# Shaping a minibinder for a SUF system NifU family protein

The target is a SUF system NifU family Fe-S cluster assembly protein.

Target sequence: MVVDLAADDDLYKAIILEHYSRPPHKGPLPEHTHYDEGINPSCGDEIELFIKVDDDVVQEVNFDGVGCSICLASASMLTKLLRGKTVEEAKEFRQAFKDWITVREPEPSPVDLDELEALGGVRNYPVRIKCALLAWETFEGALRKQSVN

Starting binder: RAAMRERLRRAYDRGDGEAAQLFPAYALYLLGDPGLRAPSDRLLRRVDDFYRRREPALERAGGGSREAFRRRREEVRRAFDREFVPELLELLA

Modelled complex:
Amino acid sequence: MVVDLAADDDLYKAIILEHYSRPPHKGPLPEHTHYDEGINPSCGDEIELFIKVDDDVVQEVNFDGVGCSICLASASMLTKLLRGKTVEEAKEFRQAFKDWITVREPEPSPVDLDELEALGGVRNYPVRIKCALLAWETFEGALRKQSVN
Amino acid sequence: RAAMRERLRRAYDRGDGEAAQLFPAYALYLLGDPGLRAPSDRLLRRVDDFYRRREPALERAGGGSREAFRRRREEVRRAFDREFVPELLELLA
């Protein structure tokens, strides 16, 4: 059993560029309950996350920032994939992605990573792993902070 | 490949650092091409060294003002474009 069609690789690359070019959830979120900023000094990435948690559910997530295509695509994917999850589900999802992207030859993730699988190639480039993870670490940082009054 | 190369070339010609932002997405594209594996590995090691050498200055700027950090980032991105993007354009040719 071998790799699927070359179209799957082309699809993953298109997913990254689409999220970079046209992120669906970019911009401030005025009614956010949680907020944090993340900086990656290795390549100068800078992002903000605006999170609305209601009833232990991540109701809305938006990001803003400047950074490389991997960082911004990962942030955009985060805003799409975590909406509707409970806080605990979102934390588990983040940990599963982090575990999956940080090993050279990963086992299949116990969680369906969805579009994040398009980022798998970055595991071979340690500095780009930081790019892929910045938004996800910022998300966890935001949840550790006290809710915005 | 031809569409990706043209998009990268246009970003490079603008000189505003966007080619450096696009570079990582196109580097992932190169990872799936067996004919470019060795050149890509060499290029990516040089890219890693480039950022590693500049990280302390960018970190210091981040501890200062946001404007200083952003100014230093733009300097790094333009230097990146000059050093690496022409080589990537050749690999994508």
């Amino acid at each position: 059993m071998v790799v699927d069609l070359a179209a799957d690789d082309d699809l993953y690359k298109a997913i990254i560029l689409e999220h970079y070019s046209r992120p669906p959830h970019k911009g401030p979120l005025p009614e956010h309950t949680h907020y944090d900023e993340g900086i990656n000094p290795s390549c100068g990435d800078e992002i903000e996350l605006f999170i609305k948690v209601d009833d232990d559910v991540v109701q809305e997530v938006n990001f803003d920032g400047v950074g490389c295509s991997i960082c911004l695509a990962s942030a955009s994917m985060l805003t799409k994939l975590l909406r509707g999850k409970t806080v605990e589900e979102a934390k588990e999802f983040r940990q599963a992605f982090k575990d999956w992207i940080t090993v050279r030859e990963p086992e299949p993730s116990p969680v369906d990573l969805d579009e994040l699988e398009a980022l798998g190639g970055v595991r071979n480039y340690p500095v780009r792993i930081k790019c892929a993870l910045l938004a996800w670490e910022t998300f966890e940082g935001a949840l550790r902070k006290q809710s915005v009054n | 490949r031809a569409a990706m190369r043209e998009r990268l070339r246009r970003a490079y010609d603008r000189g505003d650092g966007e080619a450096a932002q696009l570079f990582p997405a196109y580097a992932l594209y190169l990872l799936g091409d067996p004919g470019l594996r060795a050149p890509s590995d060499r290029l990516l090691r040089r890219v890693d060294d480039f950022y590693r050498r500049r990280e302390p200055a960018l970190e210091r700027a981040g501890g200062g003002s946001r404007e200083a950090f952003r100014r230093r980032r733009e300097e790094v991105r333009r230097a990146f474009d000059r050093e690496f993007v022409p080589e990537l354009l050749e690999l994508l040719a």

All structures and outcomes here were computed, not measured in an experiment.

## The target's Gly44 strand and Cys68 loop

The first mutant was Glu18→Ile/Arg73→Phe. The binder's Glu18 only grazed target Tyr20, while Arg73 in helix 4 formed a salt bridge with Glu46, hydrogen-bonded to the Gly44 backbone and lay against Val66. Following these mutations, predicted binding was far worse than the parent's. No reliable pose emerged. Phenylalanine can supply neither of arginine's polar interactions, a plausible cause, though Ile18 may have contributed.

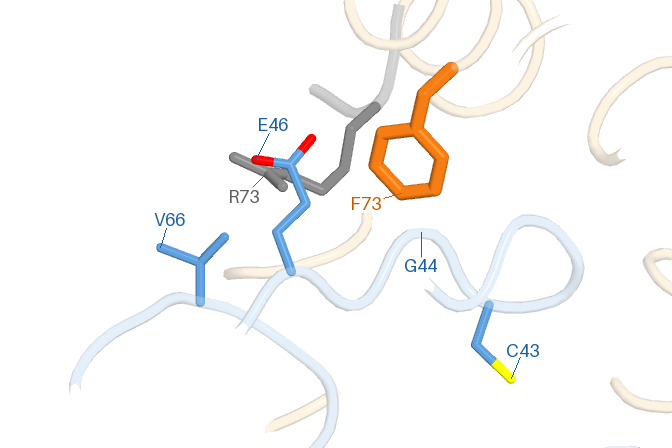
Arg73→Phe near target Cys43, Gly44, Glu46 and Val66, with the old side chain gray, the new one orange and target residues blue. Dashes in these pictures mark polar contacts in a single prediction; only those that persist from model to model count as bonds in the text.

Tyr26→Trp/Phe69→Trp enlarged two aromatics, one in helix 2 touching target Leu17 and one in helix 4 covering Ile39 and Gly44. With both in the binder, predicted affinity fell. Trp26 made no lasting contact, and although Trp69 also reached Glu46, binder Glu55 slipped off target Pro41. The extra bulk may have disturbed the fit.

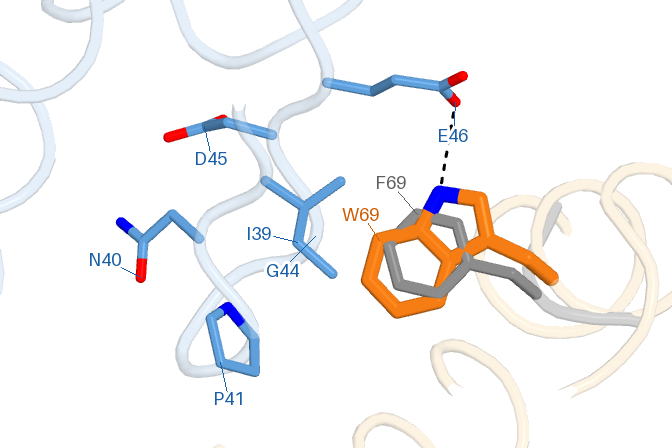
Phe69→Trp beside target Ile39, Gly44 and Glu46.

In Pro24→Ile/Asp48→Met, the helix 2 proline had nestled against target Cys68 and Arg128, while the helix 3 aspartate brushed Val127. The computation placed this mutant far below the parent. Its pose was too uncertain to read, so the cause is unclear, although a branched isoleucine may fit poorly where a compact proline ring sat.

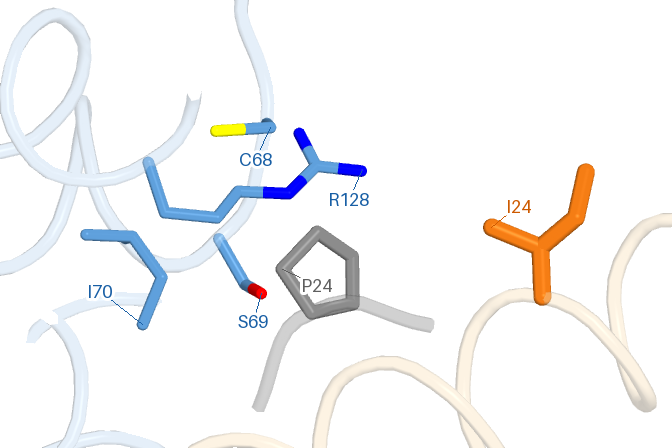
Pro24→Ile, laid onto the parent's pose, near target Cys68, Ser69, Ile70 and Arg128.

## Helix 4 along the target's strands

Glu59→Ala/Arg77→Trp replaced a helix 3 glutamate resting on target Pro41 and a helix 4 arginine that hardly reached Val66. Against the parent, it was predicted to be far stronger, and it became the new parent. Trp77 lay over Val66 and Gly67 and hydrogen-bonded to the Cys43 backbone. Ala59 still touched Pro41, and binder Glu55 gained a salt bridge to target Lys130. An indole suits such a site, offering a broad face and a hydrogen-bond donor, but the two mutations were never tested apart.

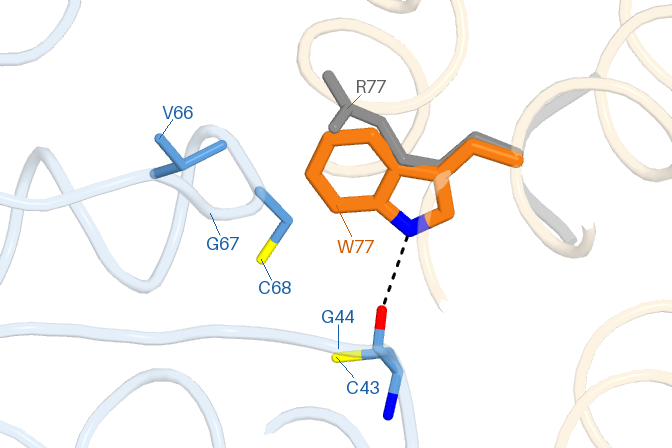
Arg77→Trp among target Cys43, Val66 and Gly67.

Arg66→Leu/Arg70→Lys altered two helix 4 arginines. Both formed salt bridges with target Glu46, and Arg66 formed another with Glu37. The computed verdict was greatly reduced binding. Both replacements merely skimmed Glu46, and their salt bridges were gone. Leucine has no charge, and lysine may lack the reach to pair from position 70.

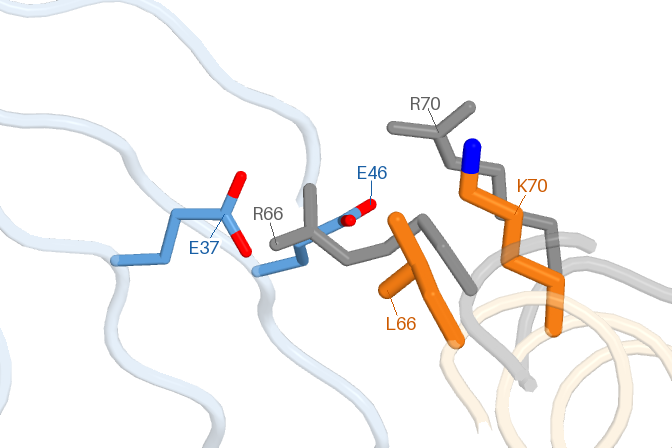
Arg66→Leu/Arg70→Lys facing target Glu37 and Glu46.

## Helix 2 and its neighbors

Gln21→Arg/Leu31→Arg changed both ends of helix 2. Gln21 had hydrogen-bonded to the target's Gly67 backbone and, through its own backbone, to Ser69, while Leu31 leaned on Tyr125. The target was predicted to be bound better, and both mutations were kept. Arg21 preserved the Ser69 bonds and stretched along Val66, Gly67 and Cys68. Arg31 formed a salt bridge with target Asp8, while binder Arg45 and Asp48 met Tyr125 and Asp48 bonded to the Val127 backbone. The gain may have come from either end.

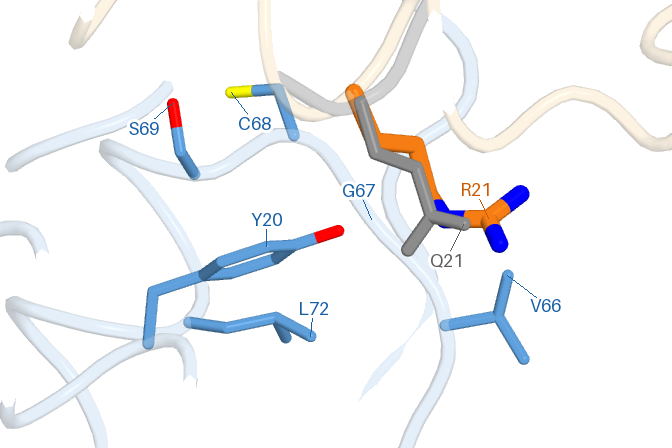
Gln21→Arg alongside target Val66, Gly67, Cys68 and Ser69.

Tyr26→Ile/Val47→Ser removed the ring touching target Leu17 and a helix 3 valine at the fringe of Arg128. Predicted affinity rose, making this the next parent. Ile26 had no persistent target contact, and Ser47 remained marginal. However, binder Met4 now met Leu17, and Arg31 lay against Tyr125 and hydrogen-bonded to it. The benefit was probably indirect, through the way neighboring residues settled.

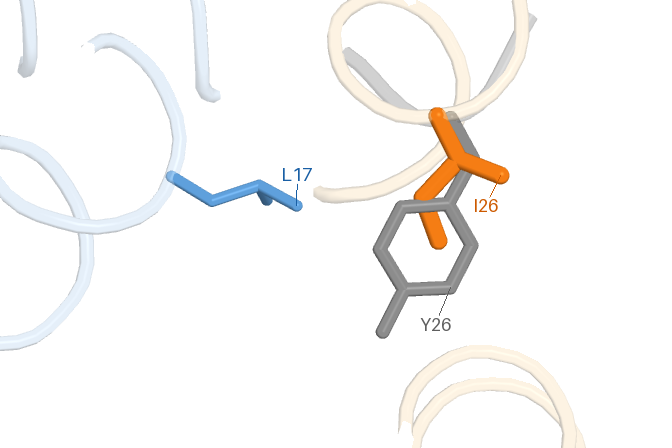
Tyr26→Ile near target Leu17.

Arg7→Trp/Tyr29→Gln exchanged a helix 1 arginine hydrogen-bonded to target Ser21 and a helix 2 tyrosine lying against Lys13. The prediction put it about level with the parent, which stayed. Trp7 spread across Leu17, Tyr20 and Ser21, while Gln29 only brushed Ala14 and Leu17. New packing may have offset the interactions given up.

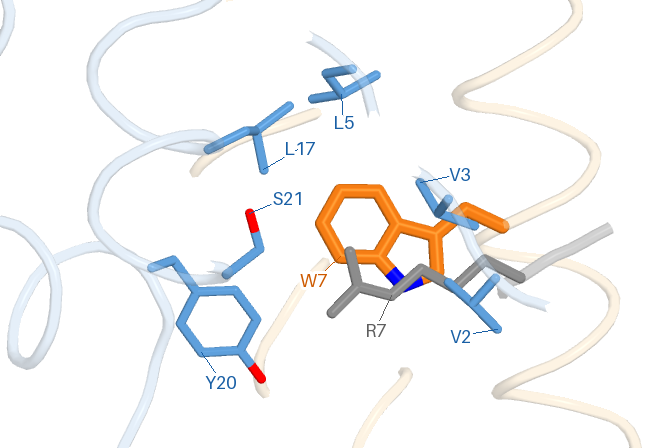
Arg7→Trp beside target Leu17, Tyr20 and Ser21.

Tyr29→Gln/Arg66→Lys again replaced the tyrosine at target Lys13, along with the arginine that bridged Glu37 and Glu46 and touched Ile39. Compared with the parent, predicted binding was roughly equivalent, and neither mutation was adopted. Gln29 reached Lys13, and Lys66 kept only the Glu37 salt bridge. A positive charge there may have been enough while binder Arg70 and Arg73 still held Glu46.

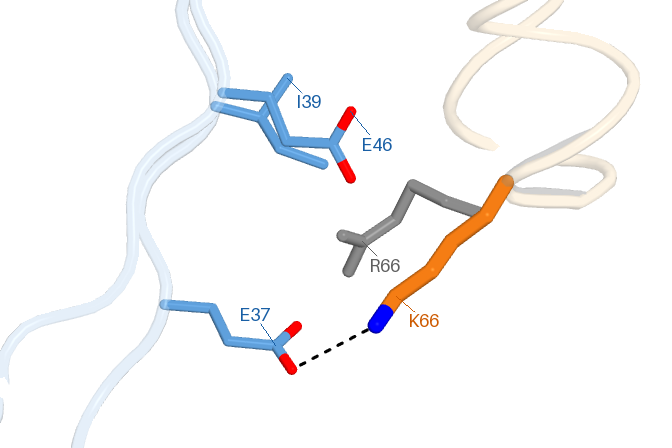
Arg66→Lys near target Glu37, Ile39 and Glu46.

Tyr29→Gln/Arg72→Val paired the same change opposite target Lys13 with one at a helix 4 arginine that had no regular target partner. The computed verdict was essentially unchanged binding, so the parent remained. Gln29 again touched Lys13, and Val72 stayed clear of the target. Taken together, the glutamine mutants suggested that position 29 did not need a ring.

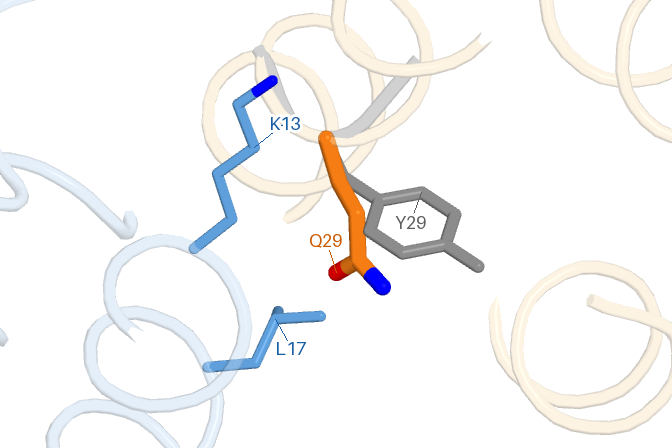
Tyr29→Gln near target Lys13 and Leu17.

## Helix 3 and the target's Tyr125 and Pro41 loops

Leu44→Trp/Ala59→Met enlarged the binder residues touching target Tyr125 and Pro41, respectively. Following this change, predicted binding was worse than the parent's. Both new side chains kept their partners, but binder Asp48 lost Pro126 and its bond to the Val127 backbone, and Leu28 came away from target Ile70. The added volume may have pushed neighboring contacts apart.

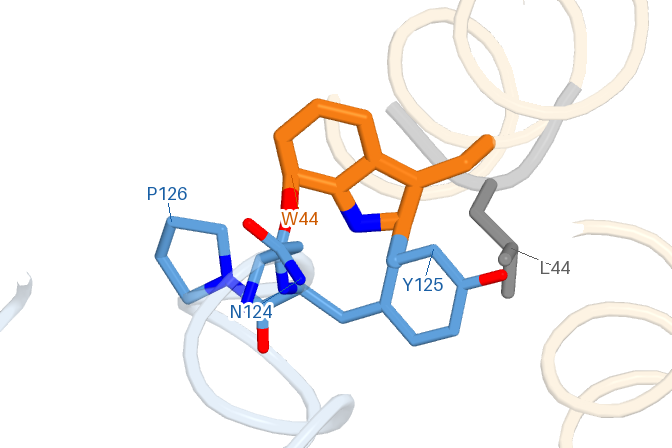
Leu44→Trp beside target Asn124, Tyr125 and Pro126.

Leu22→Met/Leu58→Lys replaced a helix 2 leucine against target Tyr20 and a helix 3 leucine against Pro41. With these in place, predicted affinity dropped. Met22 kept Tyr20 and added a backbone hydrogen bond to Ser69. Lys58, however, made no stable contact, and binder Glu55 and Ala59 also left Pro41. A charged side chain probably made a poor cover for the nonpolar proline ring, though Met22 could have played a part.

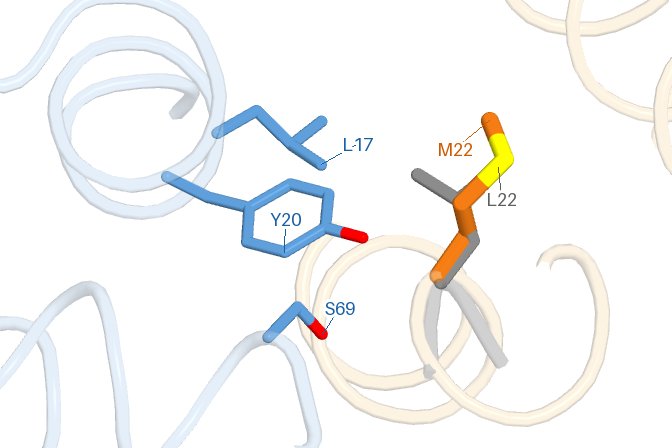
Leu22→Met near target Leu17, Tyr20 and Ser69.

In Arg31→Ala/Asp48→Tyr, the arginine had been hydrogen-bonded to target Tyr125, and the aspartate had run along Tyr125, Pro126 and Val127, bonding to the Val127 backbone. The computation ranked this mutant below the parent. Ala31 scarcely reached Tyr125, Tyr48 touched only Val127, and binder Tyr51 lost its own contact with Val127. Alanine was probably too short, and tyrosine too long to accept the backbone hydrogen bond.

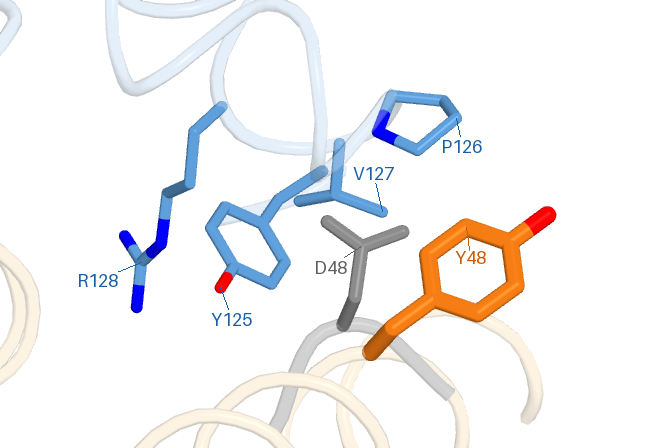
Asp48→Tyr beside target Tyr125, Pro126 and Val127.

## Around the target's Ile39 and Ser42

Arg66→Gln/Phe69→Asn put neutral amides in place of the arginine bridging target Glu37 and Glu46 and the ring covering Ile39 and Gly44. Relative to the parent, it was predicted to be weaker. Neither amide held on to the target, and more distant contacts with Pro41, Cys68 and Tyr125 also loosened. Losing both charge pairing and nonpolar cover likely weakened the grip of helix 4.

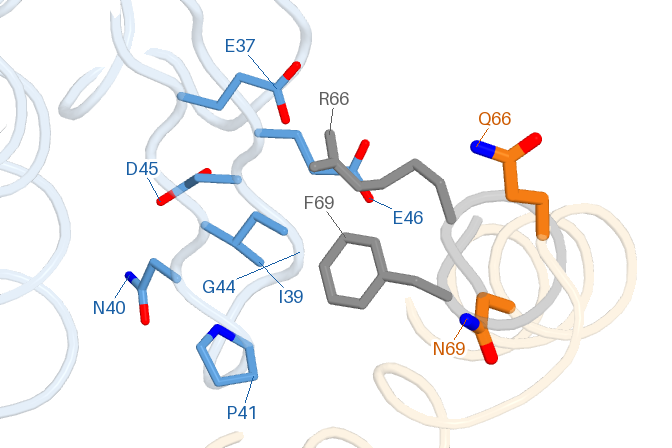
Arg66→Gln/Phe69→Asn opposite target Glu37, Ile39, Gly44 and Glu46.

Glu55→Ser/Phe69→Met changed that same ring and a helix 3 glutamate that touched target Pro41, hydrogen-bonded to Ser42 and paired with Lys130. The computed verdict was reduced binding. Ser55 still bonded to Ser42 but lost Pro41 and the salt bridge, while Met69 left Ile39 and Gly44 and only grazed Glu46. Either loss could explain the result, as serine lacks the charge and methionine the flat face.

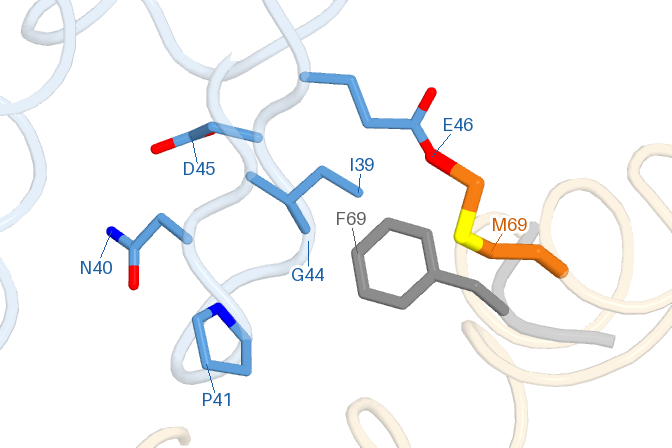
Phe69→Met near target Ile39, Gly44 and Glu46.

## The whole interface

The best design was the parent established by Tyr26→Ile/Val47→Ser, which also carried Glu59→Ala/Arg77→Trp and Gln21→Arg/Leu31→Arg. It was predicted to bind far better than the starting binder, with a confidently modelled interface.

Final binder: RAAMRERLRRAYDRGDGEAARLFPAIALYLRGDPGLRAPSDRLLRRSDDFYRRREPALARAGGGSREAFRRRREEVWRAFDREFVPELLELLA

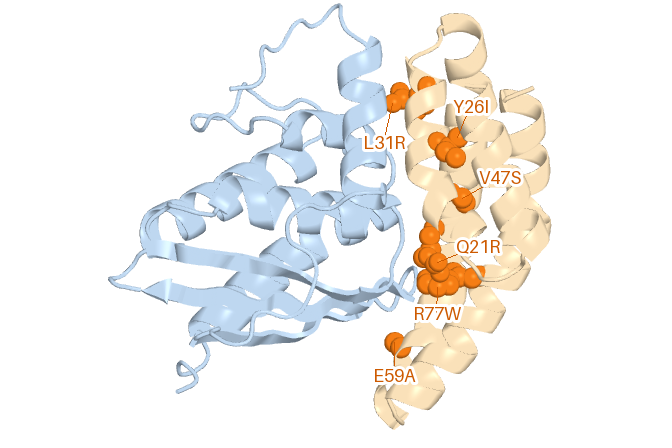
The final complex, with the target pale blue, the binder pale orange and side chains that differ from the start as orange spheres.

Because mutations came in pairs, the preferences at single positions are inferences. On the binder's helix 4, the predictions favor a positive charge at 66 and arginines at 70 and 73, facing target Glu37 and Glu46. They also favor Phe69 over target Ile39 and Gly44, and Trp77 against Val66 and the Cys43 backbone.

On helix 3, they favor Asp48 at the target's Val127 backbone, Glu55 between Ser42 and Lys130, and nonpolar Leu58 with a small Ala59 at Pro41. On helix 2, they favor a long Arg21 and a compact Pro24 around target Cys68, Arg31 at Tyr125, and isoleucine over an aromatic at 26. Binder positions 7, 29 and 72 appear tolerant.

The changes to avoid, by these predictions, are removing positive charge opposite the target's glutamates, placing a lysine against its Pro41, and adding bulk at binder positions 24, 44, 48, 59 or 69.